Substitutions in a minibinder against a CheW-like protein

The starting design is an 84-residue helical minibinder that meets its target, a CheW-like domain-containing protein from Rhodanobacteraceae, through its first two helices and the loop between them. All structures and binding effects described here come from computation, with nothing measured.

Target sequence: MNTASPRTRMPPVEATDQSWLVFALAGQRYAAPLAQVGEVLRDGELTPVPGAAPDLLGIRHLRGQIVPVMDGRRRLDLAQQPPADAASIRVVMLQVAGQTVGFRVDAIGELIHPAADAIEPPPAGRGPRTGDPVKGVVPVDGGFVALLDVARLCRVPGEA

Starting binder sequence: MELSDKEVQKMKKNLVEYLYFMARLKKNDDVDEETIELVRKAFSKIYIKLLKYTKDPKYRKEVYELQDQFYKLLKKMLKKLEKN

The predicted pose of the binder on its target:
Amino acid sequence: MNTASPRTRMPPVEATDQSWLVFALAGQRYAAPLAQVGEVLRDGELTPVPGAAPDLLGIRHLRGQIVPVMDGRRRLDLAQQPPADAASIRVVMLQVAGQTVGFRVDAIGELIHPAADAIEPPPAGRGPRTGDPVKGVVPVDGGFVALLDVARLCRVPGEA
Amino acid sequence: MELSDKEVQKMKKNLVEYLYFMARLKKNDDVDEETIELVRKAFSKIYIKLLKYTKDPKYRKEVYELQDQFYKLLKKMLKKLEKN
């Protein structure tokens, strides 16, 4: 029997201009890859989970699945003041490792498709080495957008 | 200003991504009109730019086909919002 030798080397990761959904949290702009966004829903009632961590707002049912909904401001260690426009609040449903996690944001923004070479490293104190979910920043008209690593963003604390 | 073949392929891929996202949004009865409008605006911006700066008939045909698919889906979603 012929055991396949590793003649196929991993091709270079080609810089692909994937789309990102921009959203606002505490006056700052963040984005998640559009391919990892299942849907966007209006803010709604959640079932509380007794004893849960403060960044878990609750759970909701979505097409037969129980979906946890996280507080985006707490998850990113941002100011906890309520947003100025409550009608703009949305829940972004993120797909990670076969699971769906809702992420409550202050507002949705725009879709962007930055070139890979336009992505700058995260600011000091943010990024993978600190465990922070920001993996890069992109200049856009009117400021910057922080690009999120969804897996890190949705990681349950205490799993090691 | 002309778009390179590489730029055309990237923008076409973005249109496909927007089409797939719209299809995911359609799966839910709780469709957010503001999100639909956001995707429509983003699609239109790229679509118009591609048609303005792409002369190759093959690429233009592909762009028209994507637009047709997108607007058929958009039409169905807007009907859901009307409740009539």

The binder's first helix lies across target Leu34 and Val37, its loop reaches target Arg42 and Arg90, and its second helix covers the target strand from Ile108 to Leu111. Substitutions always refer to the binder. Each design is compared with the working design, the best so far, which initially is the starting sequence.

Phe21, in the first helix, rests against target Leu34 and Val37. Which direction does binding move with F21N?

Prediction: Downward, by a lot, and no reliable pose emerges. A small polar amide probably cannot cover this hydrophobic patch as the ring does. Phe21 stays.

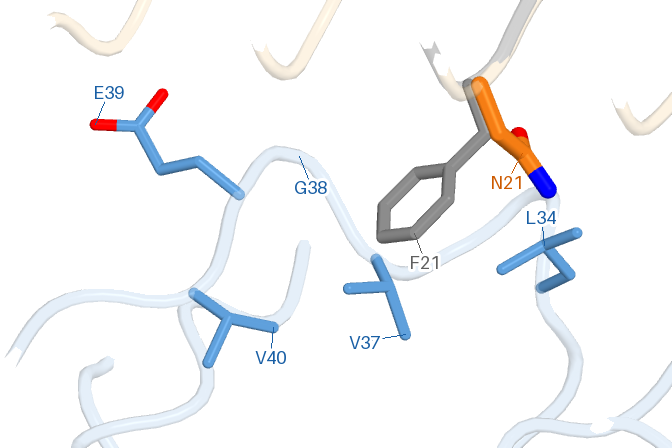
F21N overlaid on the earlier pose near target Leu34 and Val37, with the old side chain gray, the new one orange and target residues blue. Throughout, dashed lines are the polar contacts of just the one model drawn; the text follows the consensus of the predictions, so the two can differ.

Asp30, in the loop, only grazes target Leu41, Arg42 and Arg60. In which direction does D30E push binding?

Prediction: Nowhere; it stays about level. The longer acid forms a salt bridge with target Arg60, while binder Lys10 loses its packing against target Asp17. The two may offset each other, and the substitution is set aside.

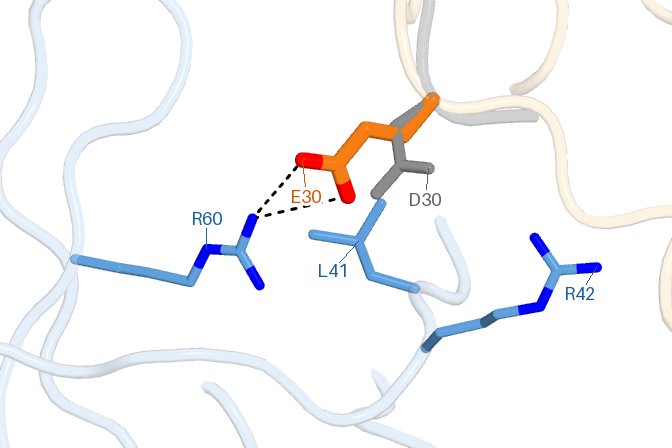
D30E beside target Leu41, Arg42 and Arg60.

Tyr18 lies against target Leu34 and Leu111, Asn28 brushes target Glu39 and Arg63, and Asp32 pairs with target Arg42 and Arg90. Would one anticipate Y18F/N28D/D32W to bind less well than the working design?

Prediction: Yes, much weaker binding is anticipated, with no dependable pose. Tryptophan cannot keep the salt bridges, and Asp28 may repel target Glu39, but no one substitution can be blamed. None is kept.

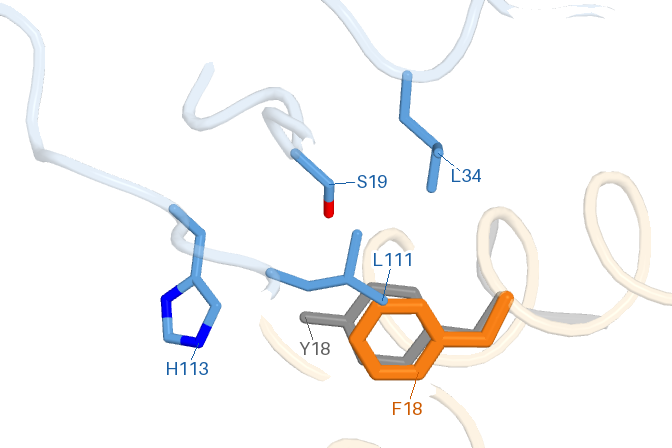
Y18F overlaid on the earlier pose near target Ser19, Leu34 and Leu111.

Phe21 covers target Leu34 and Val37. In the second helix, Leu38 contacts target Leu21 and the Ile108 to Leu111 strand, and Ala42 meets target Leu111. Does F21Y/L38I/A42F leave the target bound more firmly?

Prediction: No, far less firmly, and the binder cannot be placed with confidence. An added hydroxyl on a hydrophobic patch, or a ring in an alanine's space, could disrupt the fit. The set is dropped.

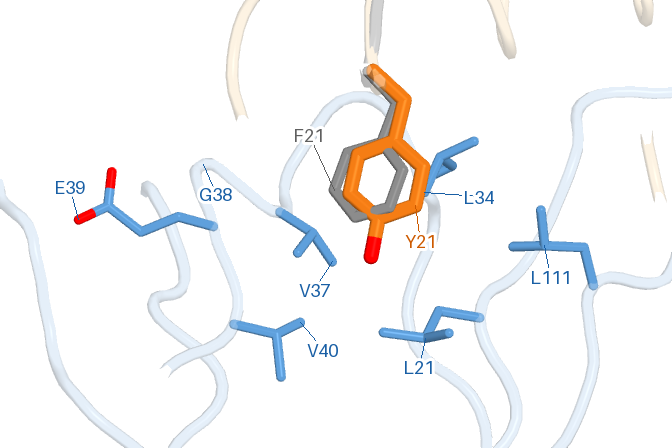
F21Y overlaid on the earlier pose near target Leu21, Leu34 and Val37.

Glu17, in the first helix, hydrogen-bonds to target Ser19, including its backbone. Does E17D do anything to binding at all?

Prediction: Not really; it is about neutral. The shorter acid keeps a bond to Ser19 but loses the backbone one, and binder Thr35 leaves target Ile108. The remaining bond apparently suffices. Glu17 is retained.

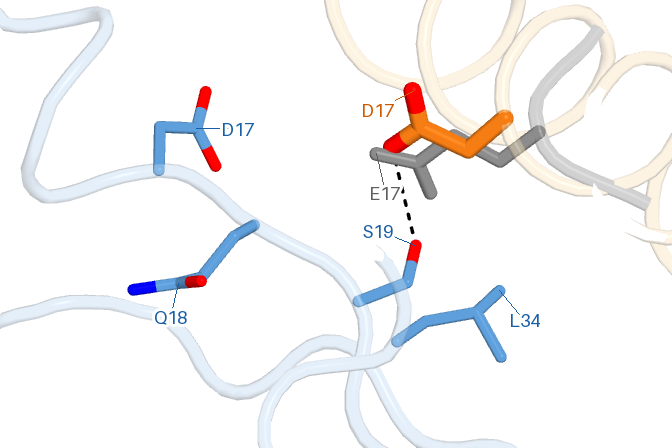
E17D near target Gln18, Ser19 and Leu34.

Asn14, in the first helix, sits against target His113. Does the N14L variant gain or lose affinity?

Prediction: It gains affinity. Leucine keeps the His113 contact, while binder Glu17 picks up target Leu34 and binder Thr35 loses target Ile108. These small shifts explain little, though leucine does suit a helix better than asparagine. N14L enters the working design.

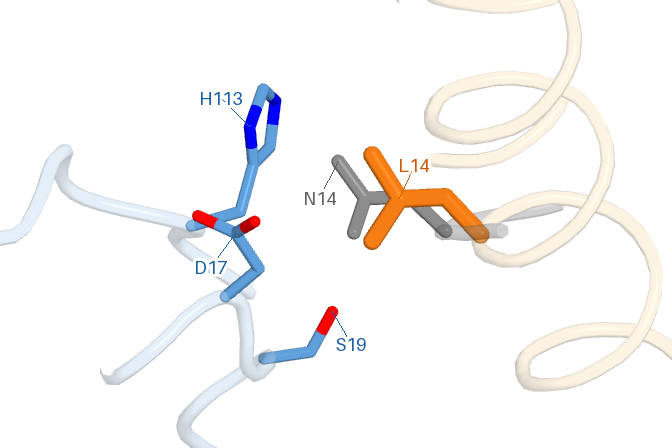
N14L near target Asp17, Ser19 and His113.

In the second helix, Glu34 forms a salt bridge with target Arg90, while Glu33 and Val39 just skim target Arg42 and Leu111, respectively. Which direction does binding move with E33L/E34F/V39L?

Prediction: Sharply downward, with no trustworthy pose. Removing two acids beside the target's arginines is a plausible cause, although the larger Leu39 may contribute. All three are discarded.

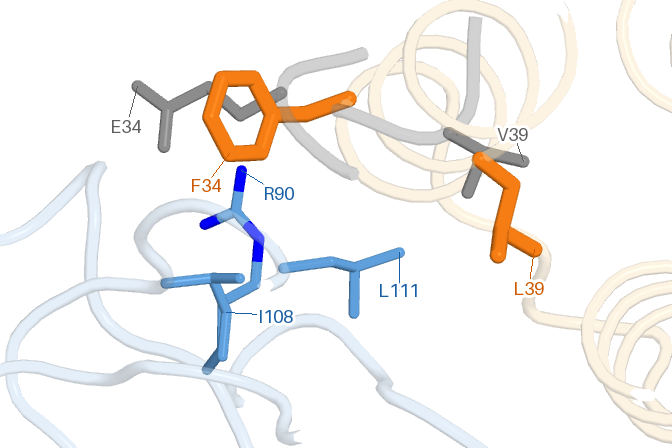
E34F and V39L near target Arg90, Ile108 and Leu111.

Lys6 has no lasting target contact, Glu17 engages target Ser19 and Leu34, and Asp32 pairs with target Arg90. In which direction does K6M/E17D/D32N push binding?

Prediction: Downward, and the pose shifts. Met6 makes no lasting contact, Asp17 holds only target Ser19, and Asn32 trades the salt bridge for a hydrogen bond to target Glu39. Binder Thr35 and Leu38 lose target Val40 and Leu21, respectively. Since E17D alone was neutral earlier, the lost charge at position 32 is the likelier suspect. The working design stands.

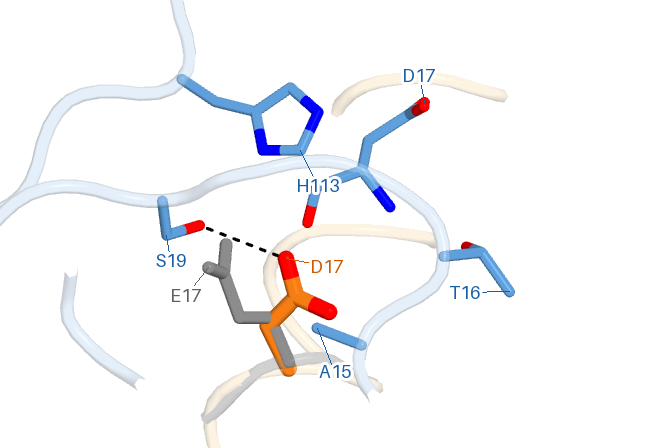
E17D near target Asp17, Ser19 and His113, with the old binder overlaid on the new pose.

Lys10 forms a salt bridge with target Asp17, Leu14 meets target His113, and Leu38 spans target Leu21 and the Ile108 to Leu111 strand. Would one anticipate K10S/L14E/L38I to bind less well?

Prediction: No; one would anticipate better binding. Ser10 gives up the salt bridge, Glu14 still meets His113, Ile38 keeps only target Ile108, Gly109 and Glu110, and binder Glu17 leaves target Leu34. These losses do not explain the gain, but position 14 evidently need not be hydrophobic. The tolerance of Ile38 also points to the aromatic substitutions as the trouble in F21Y/L38I/A42F. All three new residues are carried forward.

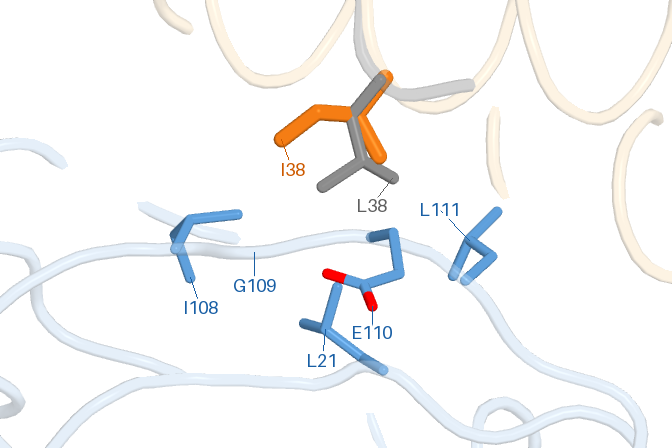
L38I near target Leu21 and the strand from Ile108 to Leu111.

Arg24, in the first helix, hydrogen-bonds to the backbone of target Leu34 and Val37 and touches target Gly38. Asp32 and Glu34 both pair with target Arg90. Does R24Q/D32F/E34R leave the target bound more firmly?

Prediction: No, much less firmly, and no convincing pose is found. Arg90 loses both acidic partners and would face a like charge, while glutamine may be too short for the backbone bonds. Either could matter, and nothing is kept.

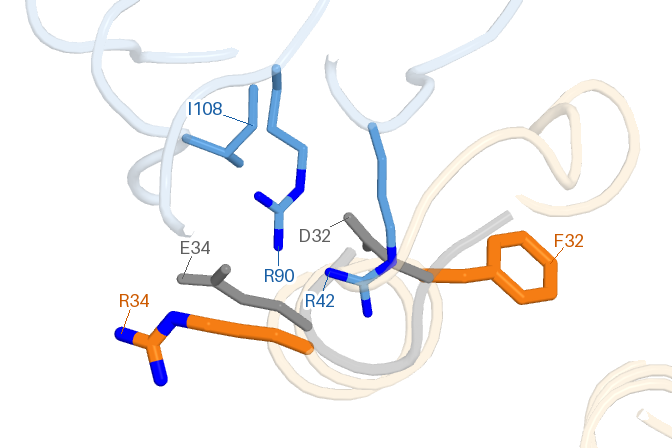
E34R and D32F overlaid on the earlier pose near target Arg42, Arg90 and Ile108.

Along the first helix, Glu17 engages target Gln18 and Ser19, Phe21 covers target Leu34 and Val37, and Arg24 bonds to the backbone of that same pair. Does E17W/F21M/R24L do anything to binding?

Prediction: Yes, it weakens it greatly, leaving the pose uncertain. The new side chains probably cannot reproduce either set of hydrogen bonds, and the ring at position 21 goes too. The set is rejected.

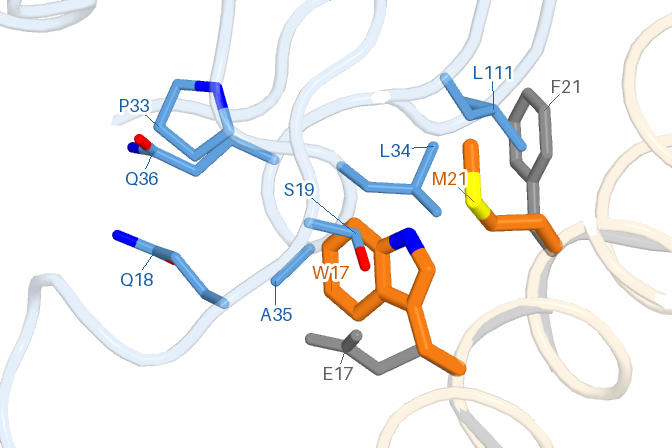
E17W and F21M overlaid on the earlier pose near target Gln18, Ser19 and Leu34.

Lys58, in the third helix, has no regular contact with the target. Does the K58E variant gain or lose affinity?

Prediction: Neither; affinity is about unchanged. Glu58 also stays clear of the target, which likely explains why reversing the charge matters so little. Lys58 remains.

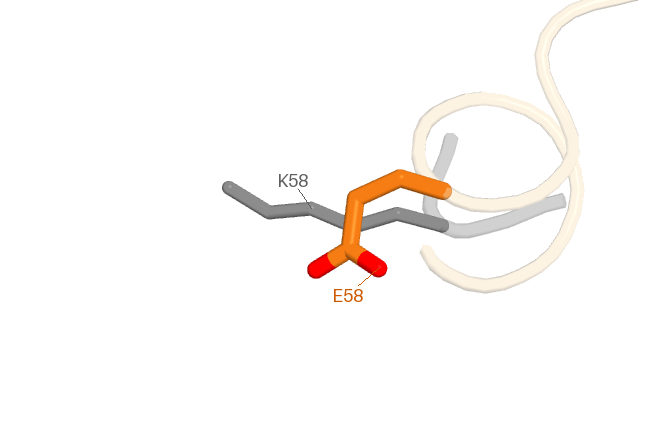
K58E, with no target residue close enough to draw.

Asn28, in the loop, now rests against target Leu41, while Lys26 in the first helix and Tyr71 in the third make no persistent contact. Which direction does binding move with K26L/N28S/Y71M?

Prediction: Upward. Ser28 nestles against target Glu39 and hydrogen-bonds to it, while binder Tyr18 loses contacts it had made with target Ser19. A small hydroxyl suits a neighboring carboxylate, but Leu26 and Met71, though still off the interface, could help through the fold. All three join the working design.

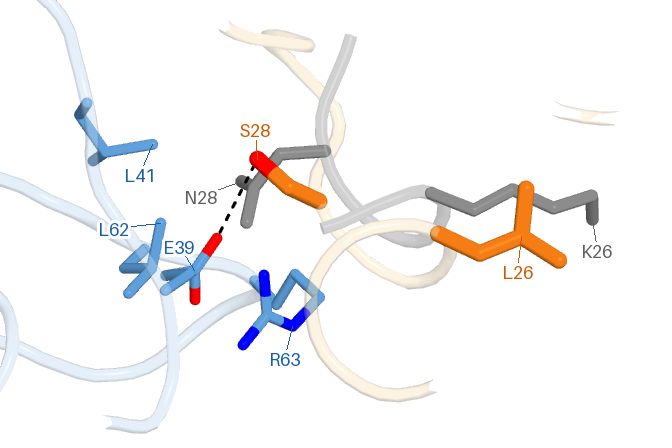
N28S and K26L near target Glu39, Leu41 and Arg63.

Lys13 hydrogen-bonds to the backbone of target Asp17, Asp30 grazes target Val40, Leu41 and Arg42, and the terminal Asn84 has no stable contact. In which direction does K13S/D30E/N84Q push binding?

Prediction: Upward. Glu30 lies against target Leu41, bonds to the backbone of target Arg42 and forms a salt bridge with its side chain. Ser13 lets go of the target, and Gln84 only brushes Arg42. Binder Glu17 and Asp29 gain target His113 and Arg63, respectively, while binder Arg24 loses target Gly38. Glutamate's extra reach may help, but D30E alone was neutral earlier, so any benefit seems to depend on context. All three are adopted.

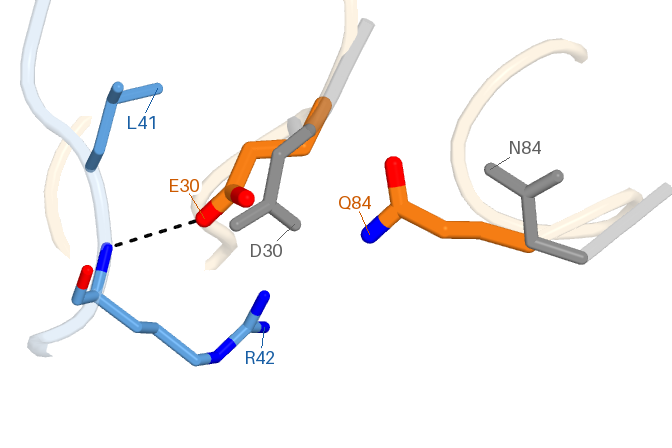
D30E and N84Q near target Leu41 and Arg42.

Ala23, in the first helix, makes no sustained target contact. Would one anticipate A23K to bind less well?

Prediction: Yes, far weaker binding is anticipated. Lys23 does not engage the target either, yet binder Glu17 loses target Gln18 and His113, and binder Glu30 loses its backbone bond to target Arg42. The effect appears indirect, perhaps because a long charged side chain disturbs the binder's own packing. Ala23 stays.

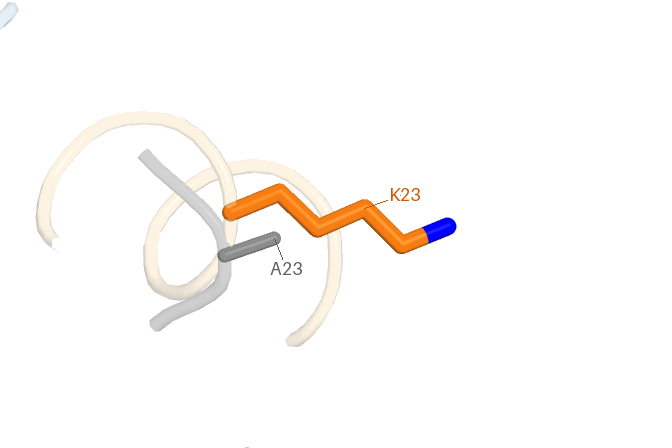
A23K, with no target residue close enough to draw.

Leu25 and Ser28 both contact target Glu39, the serine through a hydrogen bond, and Lys27 skims target Arg63. Does L25Y/K27Y/S28N leave the target bound more firmly?

Prediction: No, far less firmly, with no credible pose. Earlier working designs tolerated Asn28, so crowding by the tyrosines at the end of the first helix is the likelier cause. None is retained.

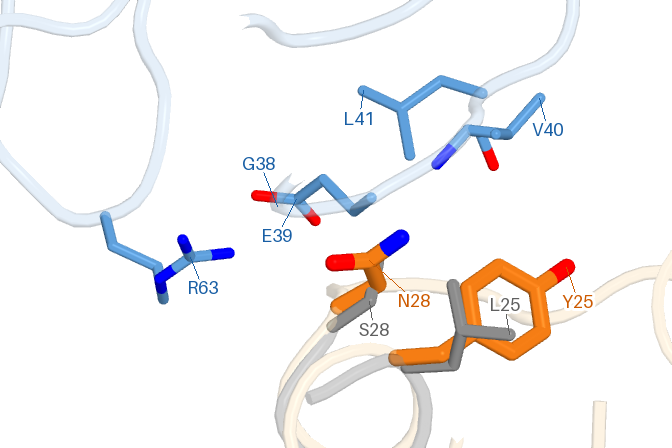
S28N and L25Y overlaid on the earlier pose near target Glu39, Leu41 and Arg63.

Ser28 bonds to target Glu39, Glu30 holds target Leu41 and Arg42, and Lys58 lies off the interface. Does S28T/E30A/K58E do anything to binding?

Prediction: Yes, it weakens it severely, and the pose is unresolved. K58E was neutral alone, which points to the loop: alanine cannot form the salt bridge, and branched threonine may fit poorly. The working design is unchanged.

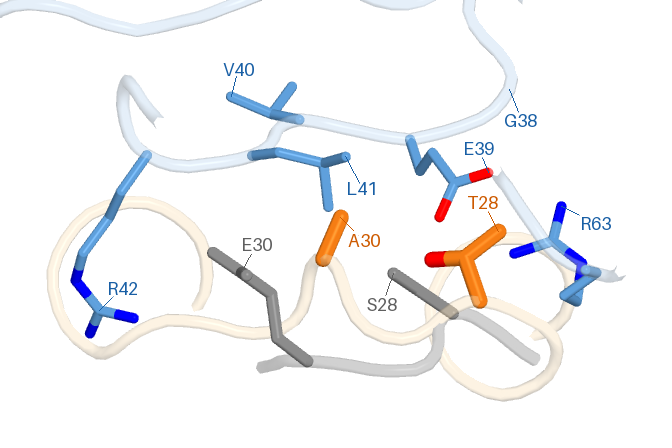
E30A and S28T overlaid on the earlier pose near target Glu39, Leu41 and Arg42.

The best design overall carries K10S/K13S/N14E/K26L/N28S/D30E/L38I/Y71M/N84Q. It is predicted to bind far better than the start, with a confidently modelled interface.

Final binder sequence: MELSDKEVQSMKSELVEYLYFMARLLKSDEVDEETIEIVRKAFSKIYIKLLKYTKDPKYRKEVYELQDQFMKLLKKMLKKLEKQ

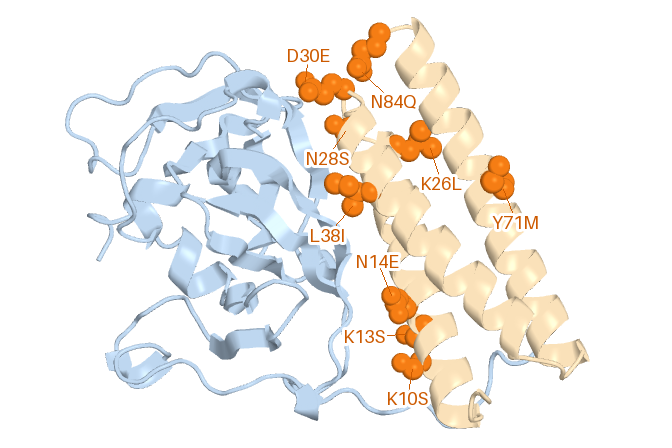
The final complex, with the target pale blue, the binder pale orange and side chains that differ from the start as orange spheres.

For this target, the predictions favor a hydrophobic core with polar anchors around it. The binder's Phe21 and Tyr18 cover target Leu34, Val37 and Leu111, while leucine or isoleucine at position 38 and a small Ala42 lie along the Ile108 to Leu111 strand. An acid at position 17 bonds to target Ser19, Arg24 reaches the target backbone, and either leucine or glutamate at position 14 can meet target His113.

In and beside the binder's loop, the predictions favor Ser28 facing target Glu39, Glu30 facing target Arg42, and Asp32 and Glu34 facing target Arg90. They disfavor removing those acids or crowding positions 25, 27 and 42 with aromatics, although that evidence comes from grouped substitutions. The clearest warnings, each from a single substitution, are against asparagine at position 21 and lysine at position 23, even though the latter makes no steady contact with the target.